# Reviewing a minibinder for an Enterococcus phosphoesterase

An arginine in a surface loop is the landmark of this site on an Enterococcus phosphoesterase. Neighbouring loops add histidines, aromatic rings and further basic side chains, all facing an 85-residue helical minibinder. Every structure and every change in binding described here is a computed prediction, and none is a measurement.

Target sequence: MKALIVSDSHGATEELQLLRQRYEGIVDVMLHCGDSELPEDHPALQGFQVVNGNRDLYGSTFQEEYLNEIKGTTIYMVHGHWHGIKYSFKKVANRAKELNATIVCFGHSHVREASMVDQVLCINPGSFRFPKRYLEKSYVILTCDEHTNIVRFYDEKHKEINKFEISK

Starting binder: GRRGGGRPLTRRQRRRADRLMAKLQVLLDRAERTDDTQVFDEADDVLDEIQEIYHGHKADAEEFHRRMARVMPQYRRVRRKHYNR

Backbone model:
Amino acid sequence: MKALIVSDSHGATEELQLLRQRYEGIVDVMLHCGDSELPEDHPALQGFQVVNGNRDLYGSTFQEEYLNEIKGTTIYMVHGHWHGIKYSFKKVANRAKELNATIVCFGHSHVREASMVDQVLCINPGSFRFPKRYLEKSYVILTCDEHTNIVRFYDEKHKEINKFEISK
Amino acid sequence: GRRGGGRPLTRRQRRRADRLMAKLQVLLDRAERTDDTQVFDEADDVLDEIQEIYHGHKADAEEFHRRMARVMPQYRRVRRKHYNR
Repeated sequence: MKALIVSDSHGATEELQLLRQRYEGIVDVMLHCGDSELPEDHPALQGFQVVNGNRDLYGSTFQEEYLNEIKGTTIYMVHGHWHGIKYSFKKVANRAKELNATIVCFGHSHVREASMVDQVLCINPGSFRFPKRYLEKSYVILTCDEHTNIVRFYDEKHKEINKFEISK
Repeated sequence: GRRGGGRPLTRRQRRRADRLMAKLQVLLDRAERTDDTQVFDEADDVLDEIQEIYHGHKADAEEFHRRMARVMPQYRRVRRKHYNR
């Protein structure tokens, strides 16, 4: 299973369209963890599964949570603004466990990170537009095979800037 | 998400929201005048805190919307300045 994971793009319309075009047809799913600040029907969001973030437009009807099983992997996604993710990932990891998900994706903090919390792989792809001043703009390609989960972080020029790998 | 969602803010919650809205305005005004990145980061955190107070209180949703409509143009302008330089 291969997933594109992006978050906190805050109106980066052309950049999102180019990202979609780059990975459309290559990945099994495209996930946007919220704060696009775009209308639901915007062309840049076509093909993405999108959750609501705290800076999204008033009146937006994005789902609050996403849950799906893709090629035997169950992924939970939420923006994280109600889950204290700036302090701990335990709340989103616990929610993922309740939903039988082994992976949770979220955003909100604009700080890229991948870690294991209570047997759940927690992934924040960082912000595609407004990272914390000392971090790169980033997104993730997640690869899950029989033996491993691999989280690869890329910058806005599509250069790999970090990797987190965990045996199943 | 809490079920039922229609409870008004308590008096204590409303007073805290009022103080934070005033603080947000001061921080945004200052961030517009300076290059100090920490001022905007603090404003951003205060905005998050205001949203947390209103979360789940459908009875106060119109007030929340009016408050956000008043500050979000300045917030977005300051945010662009902060990141674009």

In the starting model, binder D44, L47, D48 and Q51 on helix 2 and Y75 on helix 3 gather around that arginine, target R55. Binder D45 and D48 pair with target K86, while binder E52 and H55 rest against target W82. Further along helix 3, R76, R79 and Y83 reach the patch formed by target H10, E37 and F130. Each mutant is built on the current lead, the best design so far, and compared with it.

## 1. E32K, T37Y and R67Q

Predicted affinity increases with E32K, T37Y and R67Q, and this mutant becomes the current lead. Binder positions 32 on helix 1 and 67 on helix 3 have no lasting contact with the target before or after. T37 on helix 2 has none either, but the longer tyrosine reaches target R133, whose side chain can lie against an aromatic ring. That is the likeliest source of the gain, although the three substitutions are not separated.

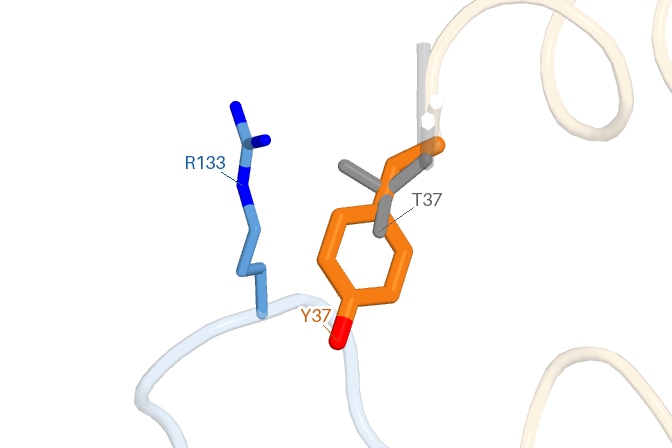
Binder T37Y beside target R133, with the old side chain in gray, the new one in orange and target residues in blue. These views use one predicted model apiece and draw its polar contacts as dashes; the discussion ignores those that don't recur across predictions.

## 2. D41S

D41S decreases predicted affinity and is set aside. On binder helix 2, both aspartate and serine only graze target K132, but the whole binder shifts. Its Y37 moves from target R133 to F130, D45 pairs with target K132, and D48 meets target H108. Meanwhile binder Q51 loses its hydrogen bond to the target N54 backbone, and binder H65 leaves target Y58. The cost may lie in this rearrangement, since the local contact hardly changes.

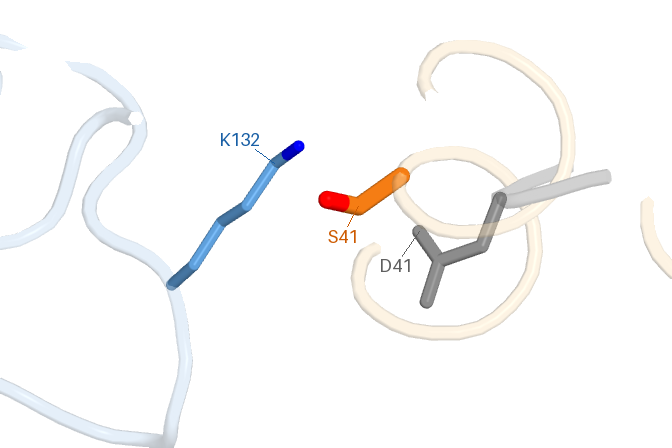
Binder D41S near target K132.

## 3. D44L, L47I and Y75R

With D44L, L47I and Y75R, predicted affinity decreases sharply, so the current lead stands. No reliable complex emerges. All three original binder residues touch target R55: D44 through a salt bridge and a backbone hydrogen bond, L47 through packing, and Y75 through packing and a hydrogen bond. Removing an acid while adding a positive charge near this arginine is plausibly unfavorable, but no single substitution can be blamed.

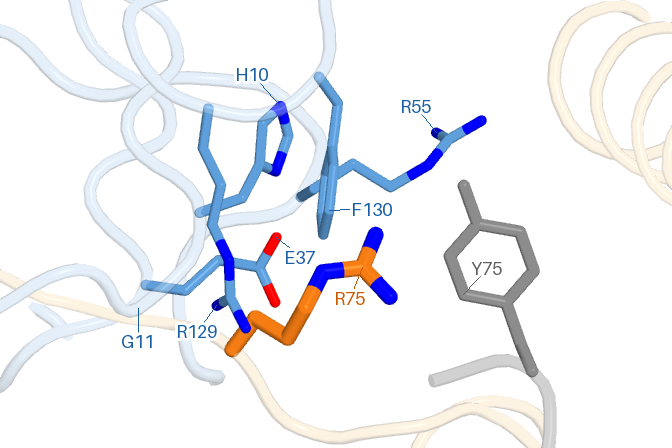
Binder Y75R, laid onto the earlier pose, among target H10, E37, R55, R129 and F130.

## 4. L47I, D48Y and R76N

The combination of L47I, D48Y and R76N brings a large decrease in predicted affinity and is dropped. In the current lead, binder L47 lies against target R55, and D48 forms salt bridges with target R55 and K86 and a hydrogen bond to N54. Binder R76 pairs with target E37 and bonds to the R55 backbone. Neutral replacements cannot keep these ion pairs, which may be why the mutant has no dependable placement. The branched isoleucine could also contribute.

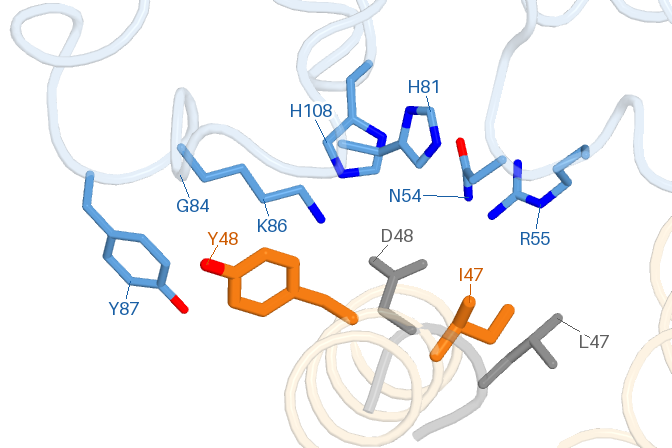
Binder D48Y and L47I near target N54, R55, K86 and H108.

## 5. E52D, R76Y and R79T

E52D, R76Y and R79T together greatly decrease predicted affinity, leaving the current lead in place. Binder E52 had rested against target W82, and R76 and R79 had both paired with target E37. R79 had also hydrogen-bonded to target H10 and lain against H10 and F130. The binding mode is now uncertain. Losing both basic partners of the target glutamate is a reasonable explanation, though the shorter acid at position 52 may matter too.

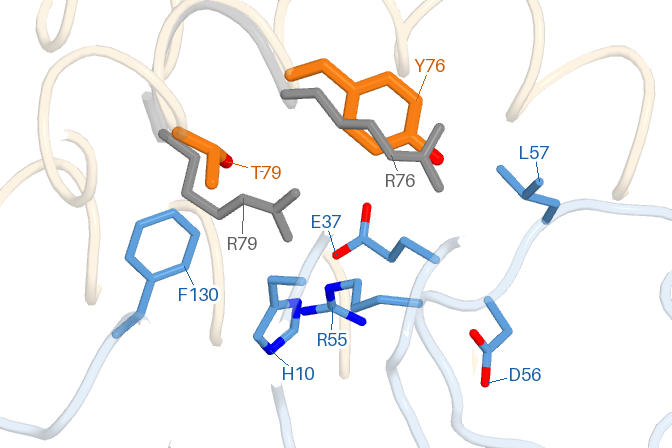
Binder R76Y and R79T, laid onto the earlier pose, near target H10, E37, R55 and F130.

## 6. Y37V, H65M and A69D

Predicted affinity decreases steeply for Y37V, H65M and A69D, and none is kept. Binder V37 loses the tyrosine's contact with target R133. On helix 3, M65 touches target Y58 as the histidine did, and position 69 stays clear of the target. Elsewhere, binder D44 gains a salt bridge with target K132, while R76 loses its bond to the target R55 backbone. The missing tyrosine is the clearest suspect, but it does not change alone.

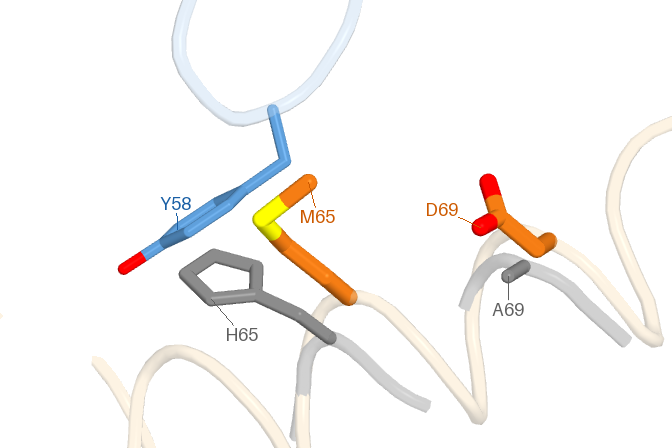
Binder H65M and A69D, shown with target Y58.

## 7. D41S and Q51E

Pairing D41S with Q51E increases predicted affinity, making this the current lead. On binder helix 2, Q51 had hydrogen-bonded to target R55 and the N54 backbone. E51 instead forms a salt bridge with R55 and lies against target W82, while S41 now hydrogen-bonds to target K132. Because D41S alone lowers predicted affinity, Q51E makes the difference, probably by matching the arginine's charge.

The binder also repositions. Its D36 pairs with target R133, Y37 moves from R133 to F130, and Q38 bonds to the target P131 backbone. Binder H65 leaves target Y58, and Y75 no longer lies against target R55.

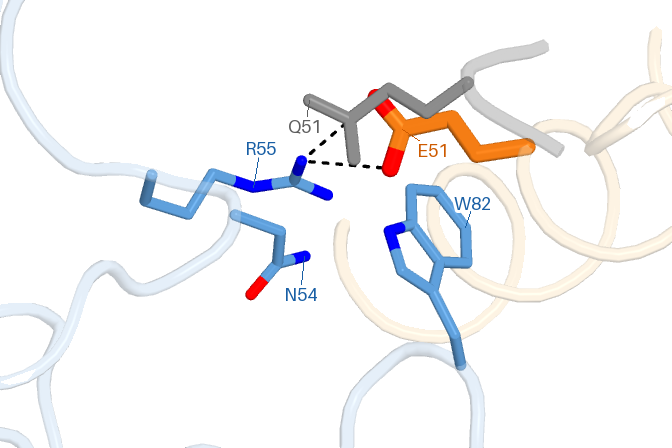
Binder Q51E beside target N54, R55 and W82.

## 8. E51Q and H55L

A large decrease in predicted affinity follows E51Q and H55L, and both are discarded. The glutamine gives up the charge that pairs with target R55, and the leucine replaces a binder loop histidine that rests against target W82. The complex can no longer be modelled with confidence. This sequence differs from mutant 2, which still has a defined pose, only by H55L, suggesting that the histidine ring suits the tryptophan better than leucine does.

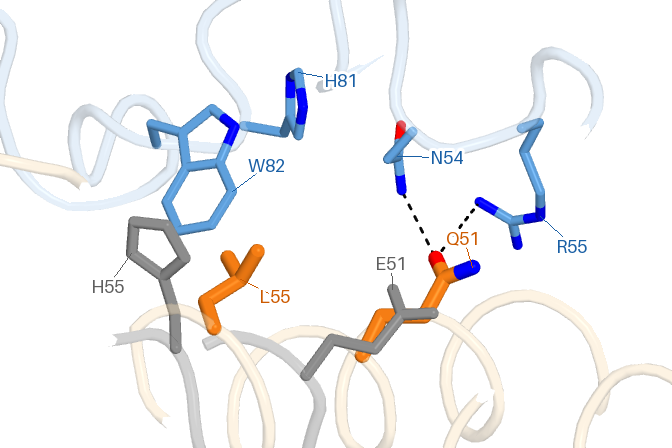
Binder E51Q and H55L near target N54, R55, H81 and W82.

## 9. E52A and H55D

E52A with H55D decreases predicted affinity markedly, so the current lead is unchanged. Both original binder residues lie against target W82, and without them no convincing arrangement is found. Alanine and aspartate offer less surface to a broad indole ring, which probably weakens this end of the interface, although their separate effects are unknown.

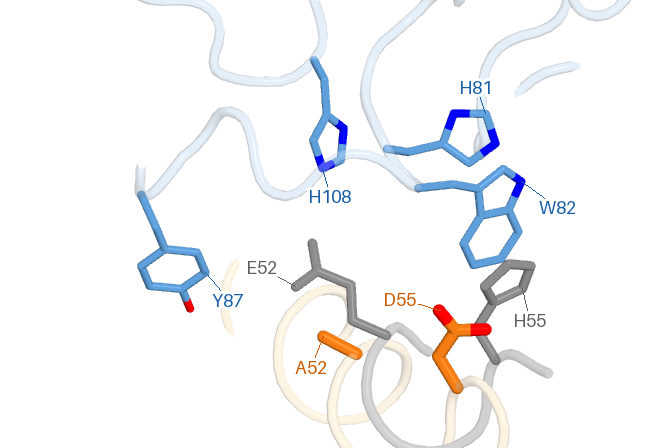
Binder E52A and H55D near target H81, W82, Y87 and H108.

## 10. D48L, E52L and Y83F

For D48L, E52L and Y83F, predicted affinity decreases greatly, and the mutant goes no further. Binder D48 had engaged target N54, R55, K86 and H108, and E52 had touched W82. Binder Y83 had hydrogen-bonded to target H10 and E37, lain against them and F130, and used its backbone to bond to target R129. The new side chains remove two charges and a hydroxyl, and no trustworthy pose remains. Together they appear too nonpolar for these partners.

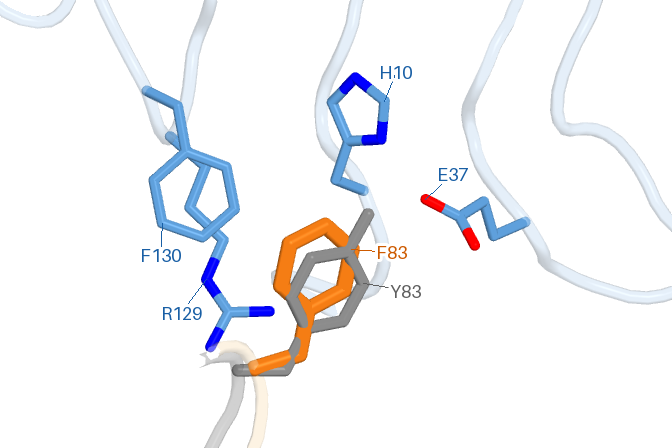
Binder Y83F among target H10, E37, R129 and F130.

## 11. Y37H

Y37H alone causes a large decrease in predicted affinity, so the tyrosine stays. The binder's histidine still touches target F130, and binder R79 gains a salt bridge with target E37. However, binder D36 loses its salt bridge with target R133, and Q38 loses its bonds to the target P131 and R133 backbones. The larger ring seems to hold the start of helix 2 where its neighbours can engage this loop.

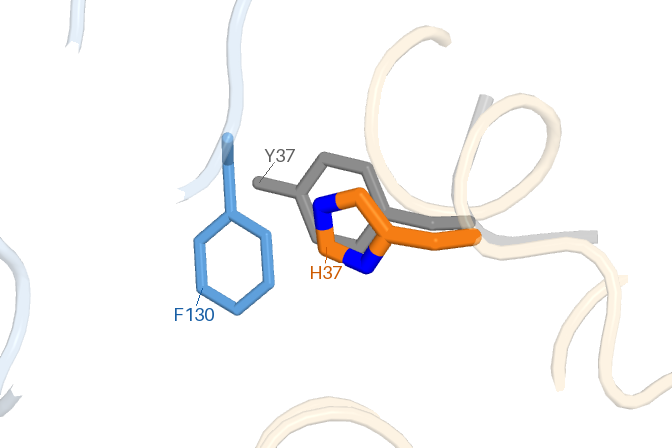
Binder Y37H against target F130.

## 12. E51K

Predicted affinity decreases sharply with E51K, which is rejected. Binder E51 pairs with target R55 and touches W82, whereas the lysine mutant cannot be placed reliably. Repulsion from the arginine is the natural inference, and it fits the series at this position: glutamate is favored, neutral glutamine is tolerated, and lysine is strongly disfavored.

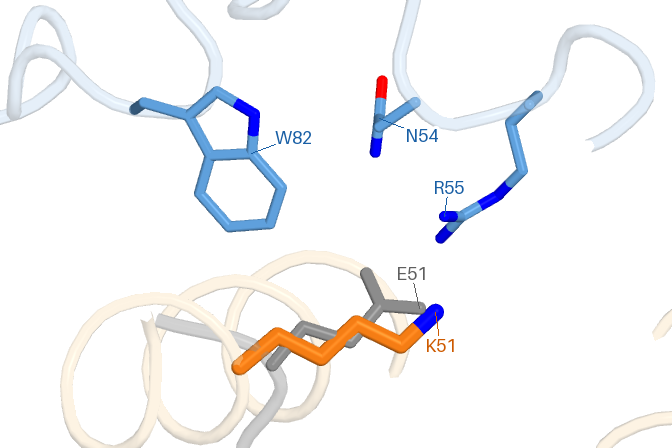
Binder E51K near target N54, R55 and W82.

## 13. S41W

S41W increases predicted affinity, and the mutant takes over as the current lead. Where the binder's serine hydrogen-bonds to target K132, tryptophan spreads across target H10, H110, F130 and K132. Its indole probably fills space that serine and aspartate leave open.

Nearby, binder Y37 adds packing and a hydrogen bond to the backbone at target P131, and D36 trades its salt bridge with target R133 for a hydrogen bond to Y134. Binder Q38 stops lying against target R133, and D44 loses its backbone bond to target R55.

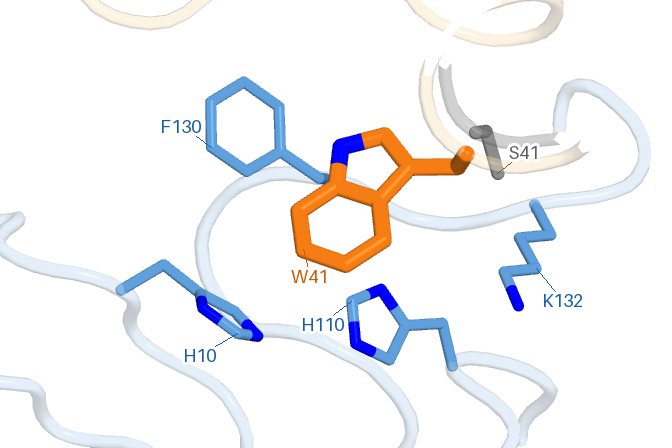
Binder S41W among target H10, H110, F130 and K132.

## 14. Y37T and W41D

Y37T and W41D, which restore two starting residues, greatly decrease predicted affinity and are not retained. Binder T37 loses the tyrosine's hold on target F130 and P131, and D41 replaces the tryptophan's broad contact with a salt bridge to target K132. As the binder shifts, its D36 and Q38 lose contacts with the target P131 to Y134 loop. Binder D44 gains bonds to target R55 and K132, and D48 to N54, but these apparently cannot make up for both rings.

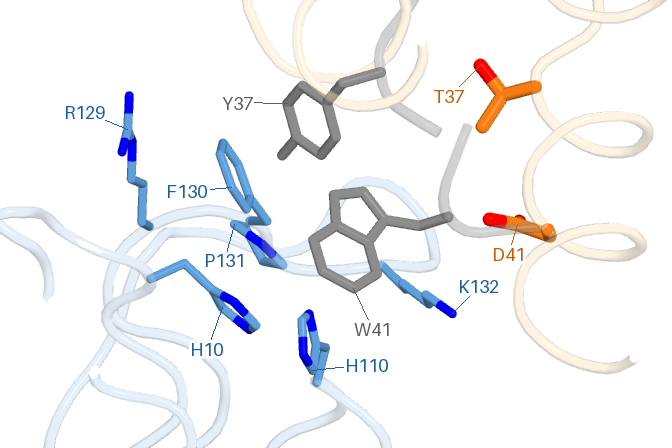
Binder W41D and Y37T near target H10, H110, F130, P131 and K132.

## 15. R79Y

With R79Y, predicted affinity again decreases by a wide margin, so the arginine remains. In the current lead, binder R79 only brushes target E37. The tyrosine lies against E37 and hydrogen-bonds to it and to target H10. Yet binder Y83, one turn along helix 3, loses those same interactions and picks up contact with target G11. The new ring appears to displace a better-placed one, and losing a positive charge near the glutamate may add to the cost.

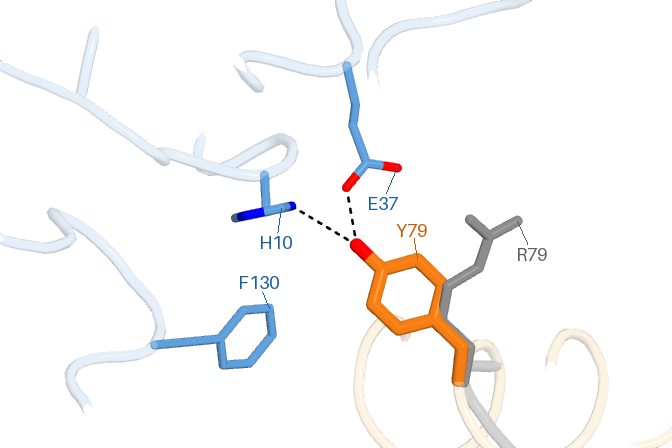
Binder R79Y near target H10, E37 and F130.

## The final design

Mutant 13 is the best overall, carrying E32K, T37Y, D41W, Q51E and R67Q relative to the start. Its predicted affinity is far higher, and its interface is modelled with confidence.

Final binder: GRRGGGRPLTRRQRRRADRLMAKLQVLLDRAKRTDDYQVFWEADDVLDEIEEIYHGHKADAEEFHRQMARVMPQYRRVRRKHYNR

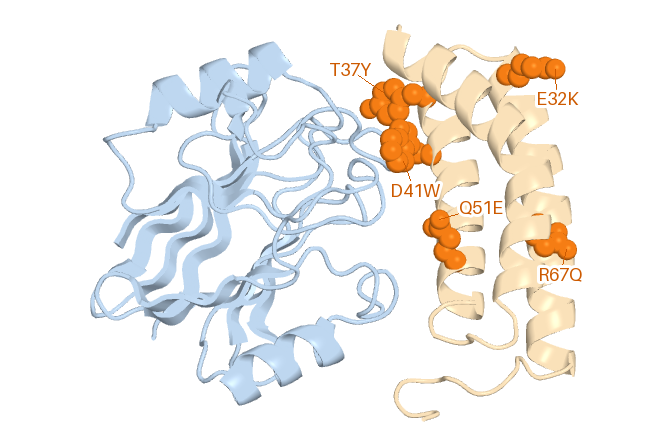
The whole final complex, with the target in pale blue, the binder in pale orange and side chains that differ from the start as orange spheres.

## What this target wants

The predictions favor large aromatics early in binder helix 2: tyrosine at 37 against target F130 and P131, and tryptophan at 41 among target H10, H110, F130 and K132. Binder D36 and Q38 support them along the adjoining target loop. Further along, the models favor acids at 44, 45, 48 and 51 facing target R55, K86 and K132, with the clearest evidence for glutamate at 51.

Binder L47 against target R55, E52 and H55 against target W82, and Y83 at target H10 and E37 are worth preserving, though they are tested only in combination. The predictions disfavor a smaller side chain at 37, a positive charge at 51, a tyrosine at 79 competing with Y83, and replacing the binder's interface acids with nonpolar groups.